Scientist: The target, a nucleoside triphosphate pyrophosphatase from Alphaproteobacteria, has this sequence: MSRHPRLRPSPEVRESTRDPQRQRFSRCPFAICPLAPGQLVLGADQVLEYEGWLFDKPVDRASARAQLLALAGRRHRLISAAVAMQDGEHAWQHTDTARPTMLALSPAFVEFYLDAVDQAAFARVGSYQLEGLGIQLFRAIDGDFFTIMGLPLLPLLDFLRERGILAA

The starting design is a 66-residue minibinder: MRFVIKIFNDDKGVAVLFFDDDGKYAYLRYTKDDDEIEEVDEEVDEEDDDALYLLAKLLLKALASR

This is the structural model for those sequences.
Amino acid sequence: MSRHPRLRPSPEVRESTRDPQRQRFSRCPFAICPLAPGQLVLGADQVLEYEGWLFDKPVDRASARAQLLALAGRRHRLISAAVAMQDGEHAWQHTDTARPTMLALSPAFVEFYLDAVDQAAFARVGSYQLEGLGIQLFRAIDGDFFTIMGLPLLPLLDFLRERGILAA
Amino acid sequence: MRFVIKIFNDDKGVAVLFFDDDGKYAYLRYTKDDDEIEEVDEEVDEEDDDALYLLAKLLLKALASR
């Protein structure tokens, strides 16, 4: 499933279905299942969606540039999902969405930004880390900060309280 | 981005082990007697602002405050 964006999303950037993230998160990652008794394992994944297309991590600078130019001046969605497995069984799941709005970015500024972040541009969908220099890209943010970082942490903490793992 | 966080007790305290699909990992432990987080083992980029590492530390701190 190559999802290398261009000036417009290619056909390999798969069209958003009602449940693409749910398919990926309905099972524990295979490398750590089955679980030892009494252990809790969390699997998480984040996707970026814009106008029905899902974006993958950029594979090189040209791809990162294309992602940023495609999102410039636009509102996109970051969808972060987590699944908890306990004793080899599904115990909890949650999906949360954040909706950042990017500033209009000139091509010259995009080059400046990519020079500043270097390899970090390739570590995240959308070519940015809001928790780092990527904060300078945005006009507005609607959503939870941890969800933007990749984990719906606050709902996870609620689940841990419900299970008695955290104090209520 | 994909990653996994394992939450468990080892012989010294509550611990998290995280790893992602880029090969980064960290094993963090909180021991109540020492009241501190220990990095038992790790292979992450040399940046303190790695999102997965930060999230794992926050989760461990919440677990440790019990």

Where do they meet?

Colleague: The binder's first strand pairs through backbone hydrogen bonds with the target's Leu40, Leu42, Ala44 and Gln46. Its helix rests on a hydrophobic patch that includes the target's Phe146, Met149, Leu151, Leu153 and Leu166. Every structure and effect here comes from computer prediction, not measurement.

Scientist: Each round mutates the parent, the best binder so far. What does p.Ala62Ser do? That helix alanine grazes the target's Leu157 and Leu166.

Colleague: It is predicted to diminish binding. Serine rests against Leu166, but the binder moves, and its Phe3 and Leu54 lose the target's Gly150 and Met149, respectively. A hydroxyl may suit these oily surroundings poorly.

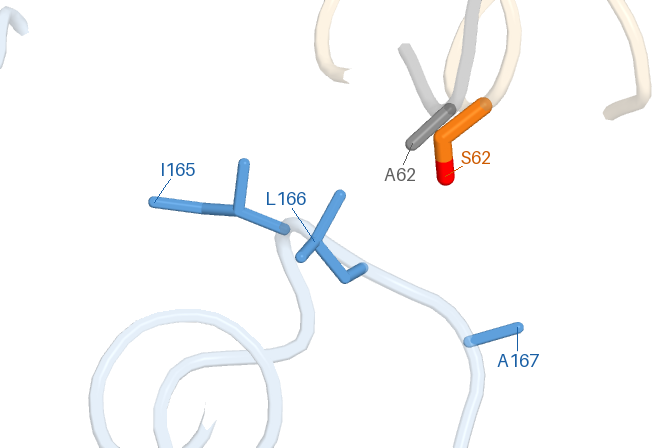
The p.Ala62Ser overlay near target Ile165 and Leu166, with the old side chain gray, the new orange and target residues blue. Dashes in these pictures mark polar contacts in a single prediction; the text follows the consensus of the predictions, so the two can differ.

Scientist: And p.Val4Thr, where the first strand brushes the target's Val41 and Leu42?

Colleague: This mutation is predicted to boost binding and joins the parent. Threonine also skims the target's Gly43. As the binder resettles, its Ile5 reaches target Leu151, and its Ile7 trades target Leu40 for Leu160. Threonine keeps valine's strand-friendly branching, and the benefit may come through those neighbors.

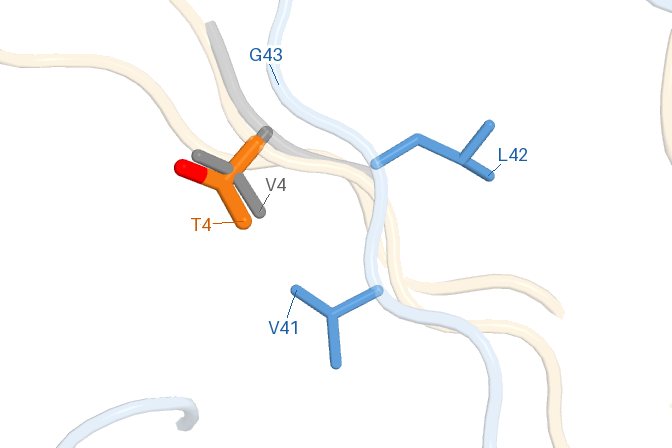
The p.Val4Thr overlay beside target Val41, Leu42 and Gly43.

Scientist: What about p.Val44Trp, at a loop residue with no lasting hold on the target?

Colleague: It is predicted to diminish binding sharply. Tryptophan finds no partner, and the binder's Ile5 and Ile7 lose target Leu151 and Leu160. Binder Asp49 gains a salt bridge to target Arg124 but nears the like-charged Glu131. Perhaps the bulky ring distorts the loop.

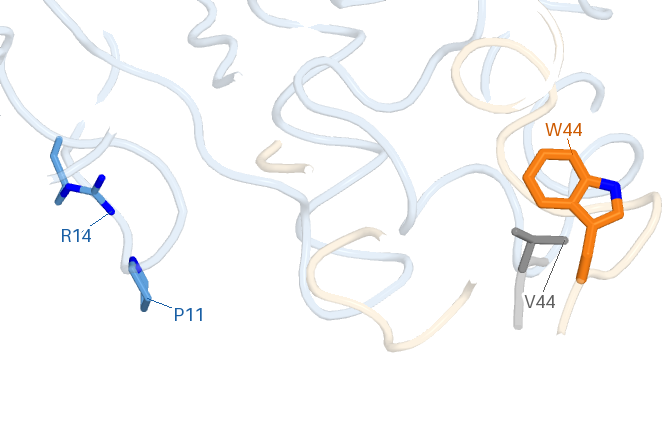
The p.Val44Trp site with target Pro11 and Arg14.

Scientist: Asp48, in the same loop, also lacks a regular partner. How does p.Asp48Glu fare?

Colleague: The longer side chain is predicted to diminish binding. It stays unengaged, while binder Ile7 slips off target Leu160. Keeping the charge is apparently not enough.

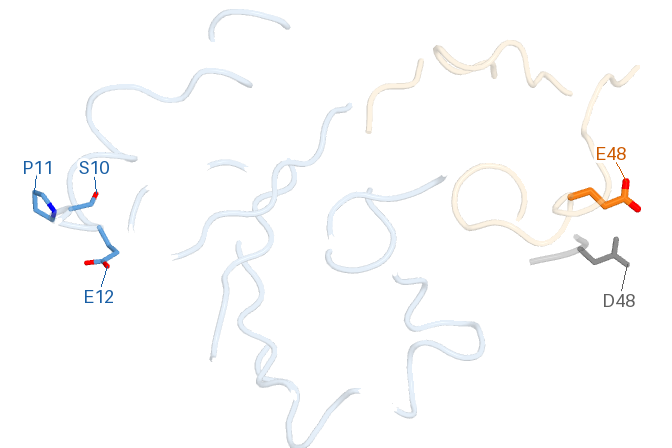
The p.Asp48Glu site with target Ser10, Pro11 and Glu12.

Scientist: And p.Asp48Thr, at that same free aspartate?

Colleague: That is predicted to diminish binding greatly. Threonine grazes the target's Arg124 and Gln129, but the binder's Met1, Ile5 and Ile7 all lose packing. Both substitutions suggest that aspartate's particular shape and charge help organize the loop before the helix.

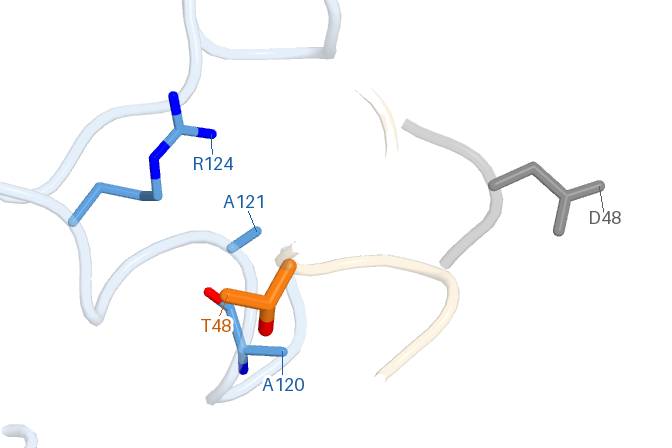
The p.Asp48Thr overlay near target Ala120, Ala121 and Arg124.

Scientist: Leu17, on the second strand, has no consistent contact with the target. What happens with p.Leu17Phe?

Colleague: It is predicted to diminish binding severely, and the binder can no longer be placed reliably. The ring might crowd the fold or the interface, but there are no trustworthy contacts to judge from.

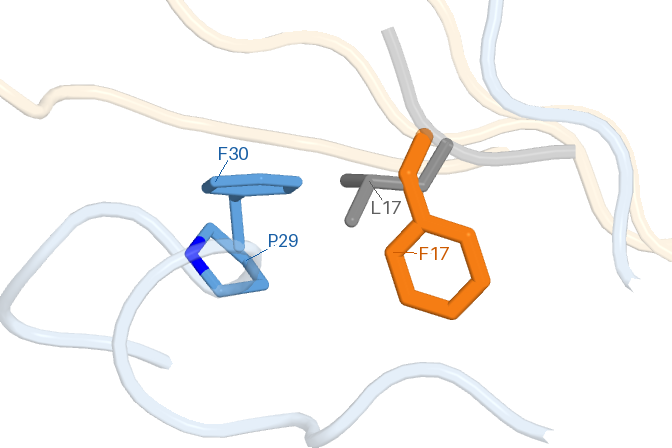
The p.Leu17Phe variant laid onto the parent's pose, near target Pro29 and Phe30.

Scientist: How about p.Leu63Phe? That helix leucine lies against the target's Leu166.

Colleague: The swap is predicted to diminish binding markedly. Phenylalanine touches both Ile165 and Leu166 on the target, yet binder Ile5 loses target Leu42 and Leu151, and Ile7 loses Leu160. The larger group may lever the strand out of position.

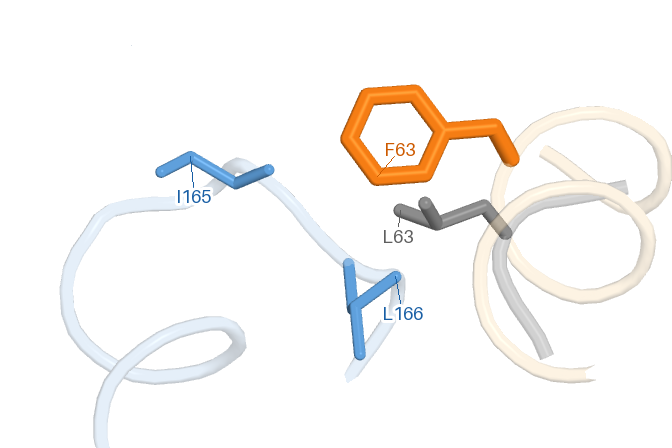
The p.Leu63Phe site with target Ile165 and Leu166.

Scientist: Tyr53 is in the helix too, without a settled target contact. What does p.Tyr53Pro do?

Colleague: Proline is predicted to diminish binding. It gains no partner, and binder Ile7 leaves target Leu160. Lacking a backbone amide hydrogen, proline probably disturbs the helix.

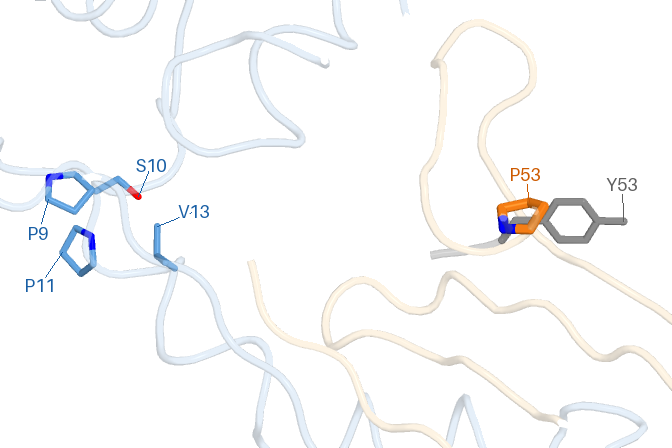
The p.Tyr53Pro site with target Pro9, Pro11 and Val13.

Scientist: And p.Asp45Leu, where the binder's loop just reaches the target's Ala123?

Colleague: It is predicted to diminish binding. Leucine brushes target Arg3 instead, and binder Ala51 comes away from target Met149. An oily side chain may be a poor fit for this acidic loop.

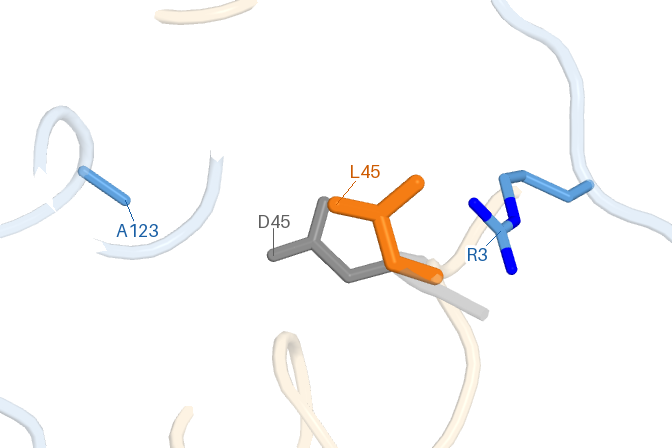
The p.Asp45Leu site with target Arg3 and Ala123.

Scientist: What of p.Glu42Ser? That fourth-strand glutamate has no stable partner on the target.

Colleague: Serine is predicted to boost binding, so the parent takes it on. It has no partner either, but the binder adjusts, bringing its Leu59 onto target Leu153 and its Ala62 onto Leu157. Better helix seating may explain the gain, though how serine causes it is unclear.

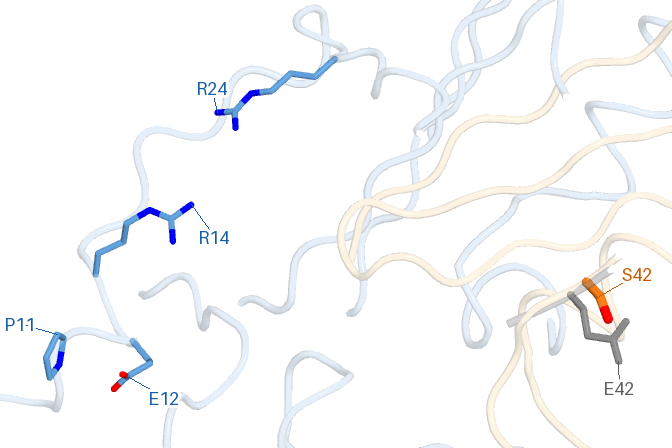
The p.Glu42Ser site with target Pro11, Glu12, Arg14 and Arg24.

Scientist: The binder's Phe3 pairs its backbone with target Ala44 and nestles against Ala44, Gly150 and Leu151. What follows from p.Phe3His?

Colleague: Histidine is predicted to diminish binding. The backbone bond survives, but the side-chain packing goes. A polar ring may be unwelcome in this largely nonpolar spot.

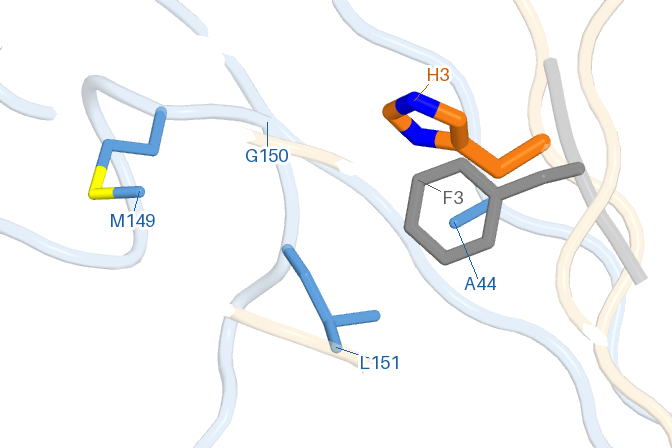
The p.Phe3His site with target Ala44, Gly150 and Leu151.

Scientist: And p.Phe3Met, replacing the same ring with those same contacts?

Colleague: This one is predicted to boost binding and is carried forward. Methionine also keeps only the backbone bond, so lost packing alone cannot explain histidine's result. Binder Phe19 now meets target Phe30, while binder Ala62 leaves target Leu157. A flexible, nonpolar chain may let the sheet settle more comfortably.

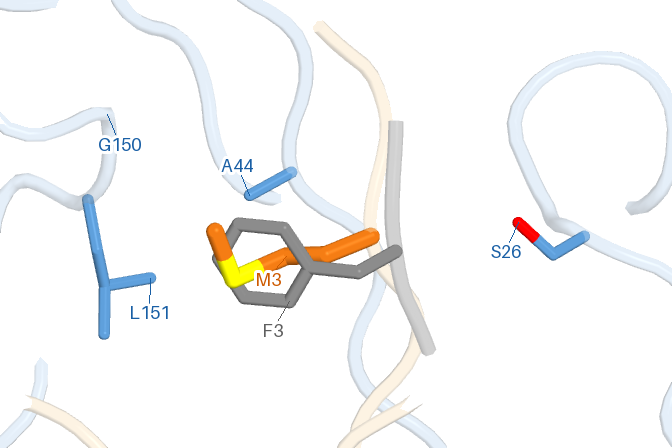
The p.Phe3Met site with target Ser26, Ala44, Gly150 and Leu151.

Scientist: In the helix, Ala51 sits against the target's Glu131 and Met149. What does p.Ala51Met bring?

Colleague: It is predicted to diminish binding substantially. Methionine keeps those partners and adds target Arg124, but binder Leu55 loses target Phe146. The extra length probably props the helix away from the patch.

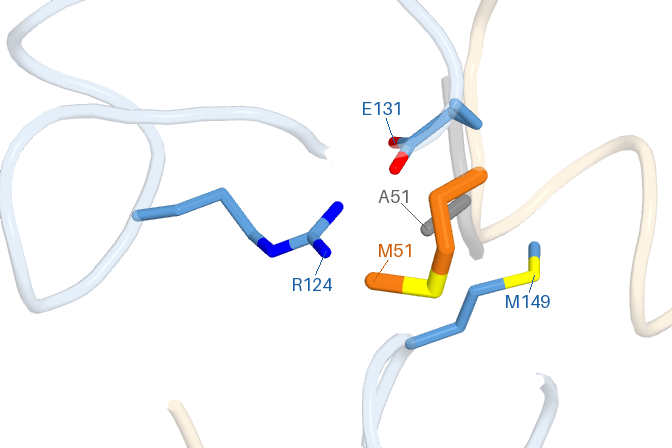
The p.Ala51Met site with target Arg124, Glu131 and Met149.

Scientist: Back at the leucine touching target Leu166, how does p.Leu63Lys do?

Colleague: Lysine is predicted to diminish binding heavily. It lets go of the target, and the binder's Met1, Ile5 and Ile7 lose packing too. Taken with phenylalanine, this suggests the position needs both leucine's nonpolar character and its moderate size.

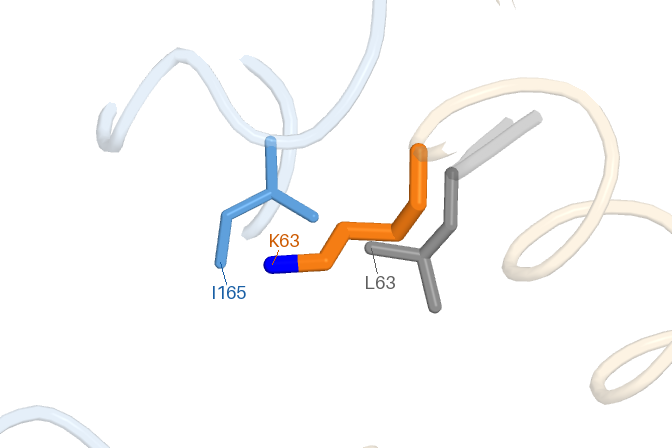
The p.Leu63Lys overlay near target Ile165.

Scientist: The binder's Lys6 hydrogen-bonds to the backbone of target Cys33 and leans on Cys33 and Val41. What about p.Lys6Arg?

Colleague: Binding is predicted to stay about level, and the parent keeps lysine. Arginine preserves those interactions and adds target Leu35, while binder Phe19 loses target Phe30. Either long, basic side chain seems able to do the job.

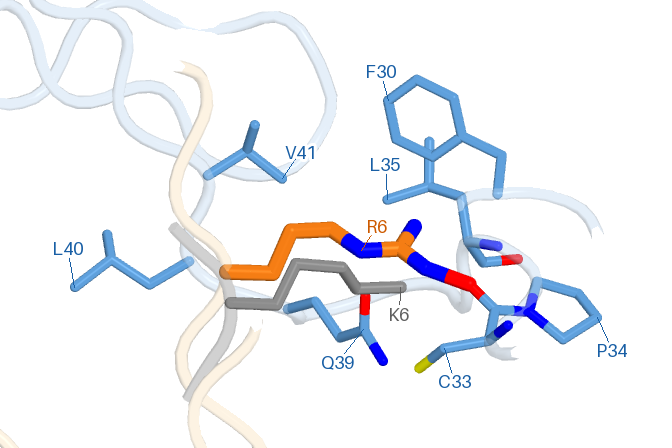
The p.Lys6Arg site with target Cys33, Leu35 and Val41.

Scientist: And p.Asp33Val, at a loop aspartate that stays clear of the target?

Colleague: The mutation is predicted to diminish binding. Valine stays clear too, and the repositioned binder gains a salt bridge from its Asp21 to target Lys57. The contacts don't explain the decline; valine may simply suit the turn less well.

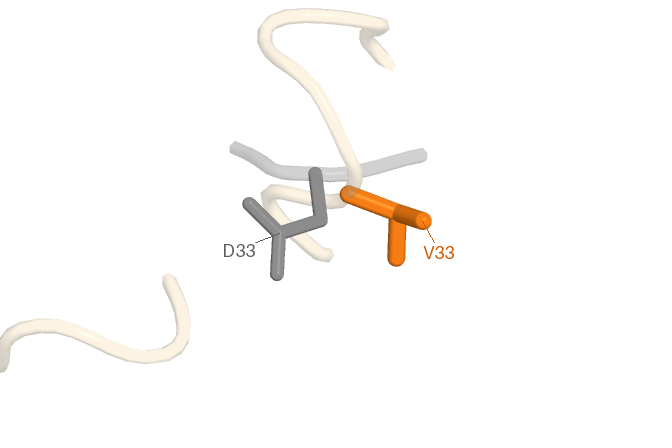
The p.Asp33Val overlay, with no target residue close enough to draw.

Scientist: Tyr27, on the third strand, rests on the target's Ile32. What happens with p.Tyr27Val?

Colleague: Valine is predicted to diminish binding. It touches target Phe30 instead, and binder Phe19 loses that same residue. The smaller side chain probably cannot span this target loop as tyrosine does.

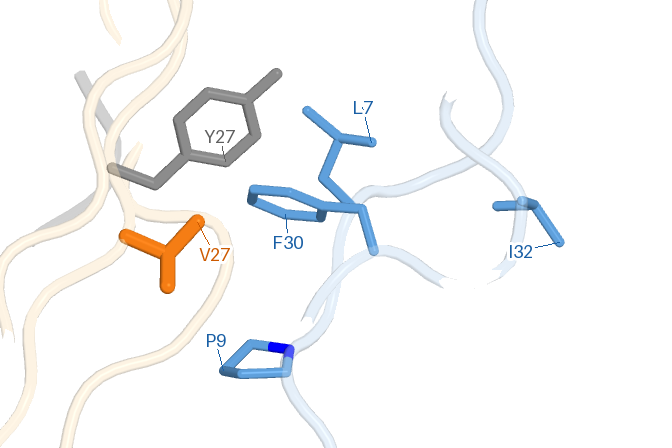
The p.Tyr27Val site with target Phe30 and Ile32.

Scientist: So which design comes out best?

Colleague: The one combining p.Val4Thr, p.Glu42Ser and p.Phe3Met. Together they are predicted to boost binding greatly over the start, with a confidently modelled interface. Its sequence is: MRMTIKIFNDDKGVAVLFFDDDGKYAYLRYTKDDDEIEEVDSEVDEEDDDALYLLAKLLLKALASR

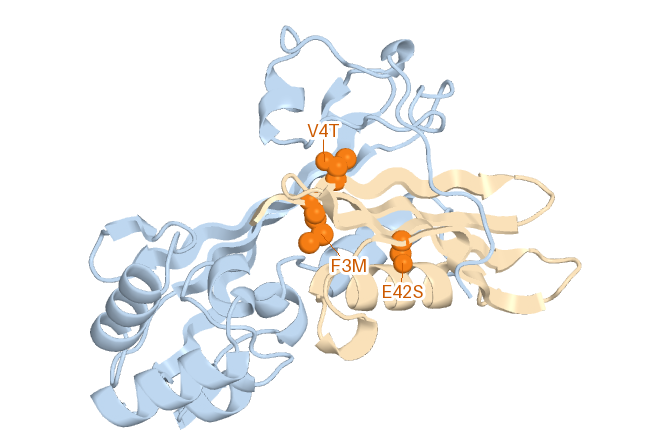
The final complex, with the target pale blue, the binder pale orange and side chains that differ from the start as orange spheres.

Scientist: What does this target want from a binder?

Colleague: The predictions favor a strand that pairs with the target's Leu42, Ala44 and Gln46. Along it, they favor flexible, nonpolar methionine at binder position 3, and threonine at 4, which in the final model hydrogen-bonds to the backbone of target Ser26. Binder Ile5 and Ile7 reach target Leu151 and Leu160, and either lysine or arginine serves at 6. The sheet's Phe8, Leu17, Phe19, Tyr25 and Tyr27 cover the target loop around Phe30 and Ile32.

On the binder's helix, they favor small alanines at 51 and 62, and leucines at 54, 55, 58 and 63 against the target's hydrophobic patch. Away from the main contacts, they prefer serine at 42 and aspartate at 33, 45 and 48. They disfavor extra bulk at 17, 44, 51 and 63, histidine at 3, positive charge at 63 and proline within the helix. An added contact can cost more than it brings if it unseats the strand or helix.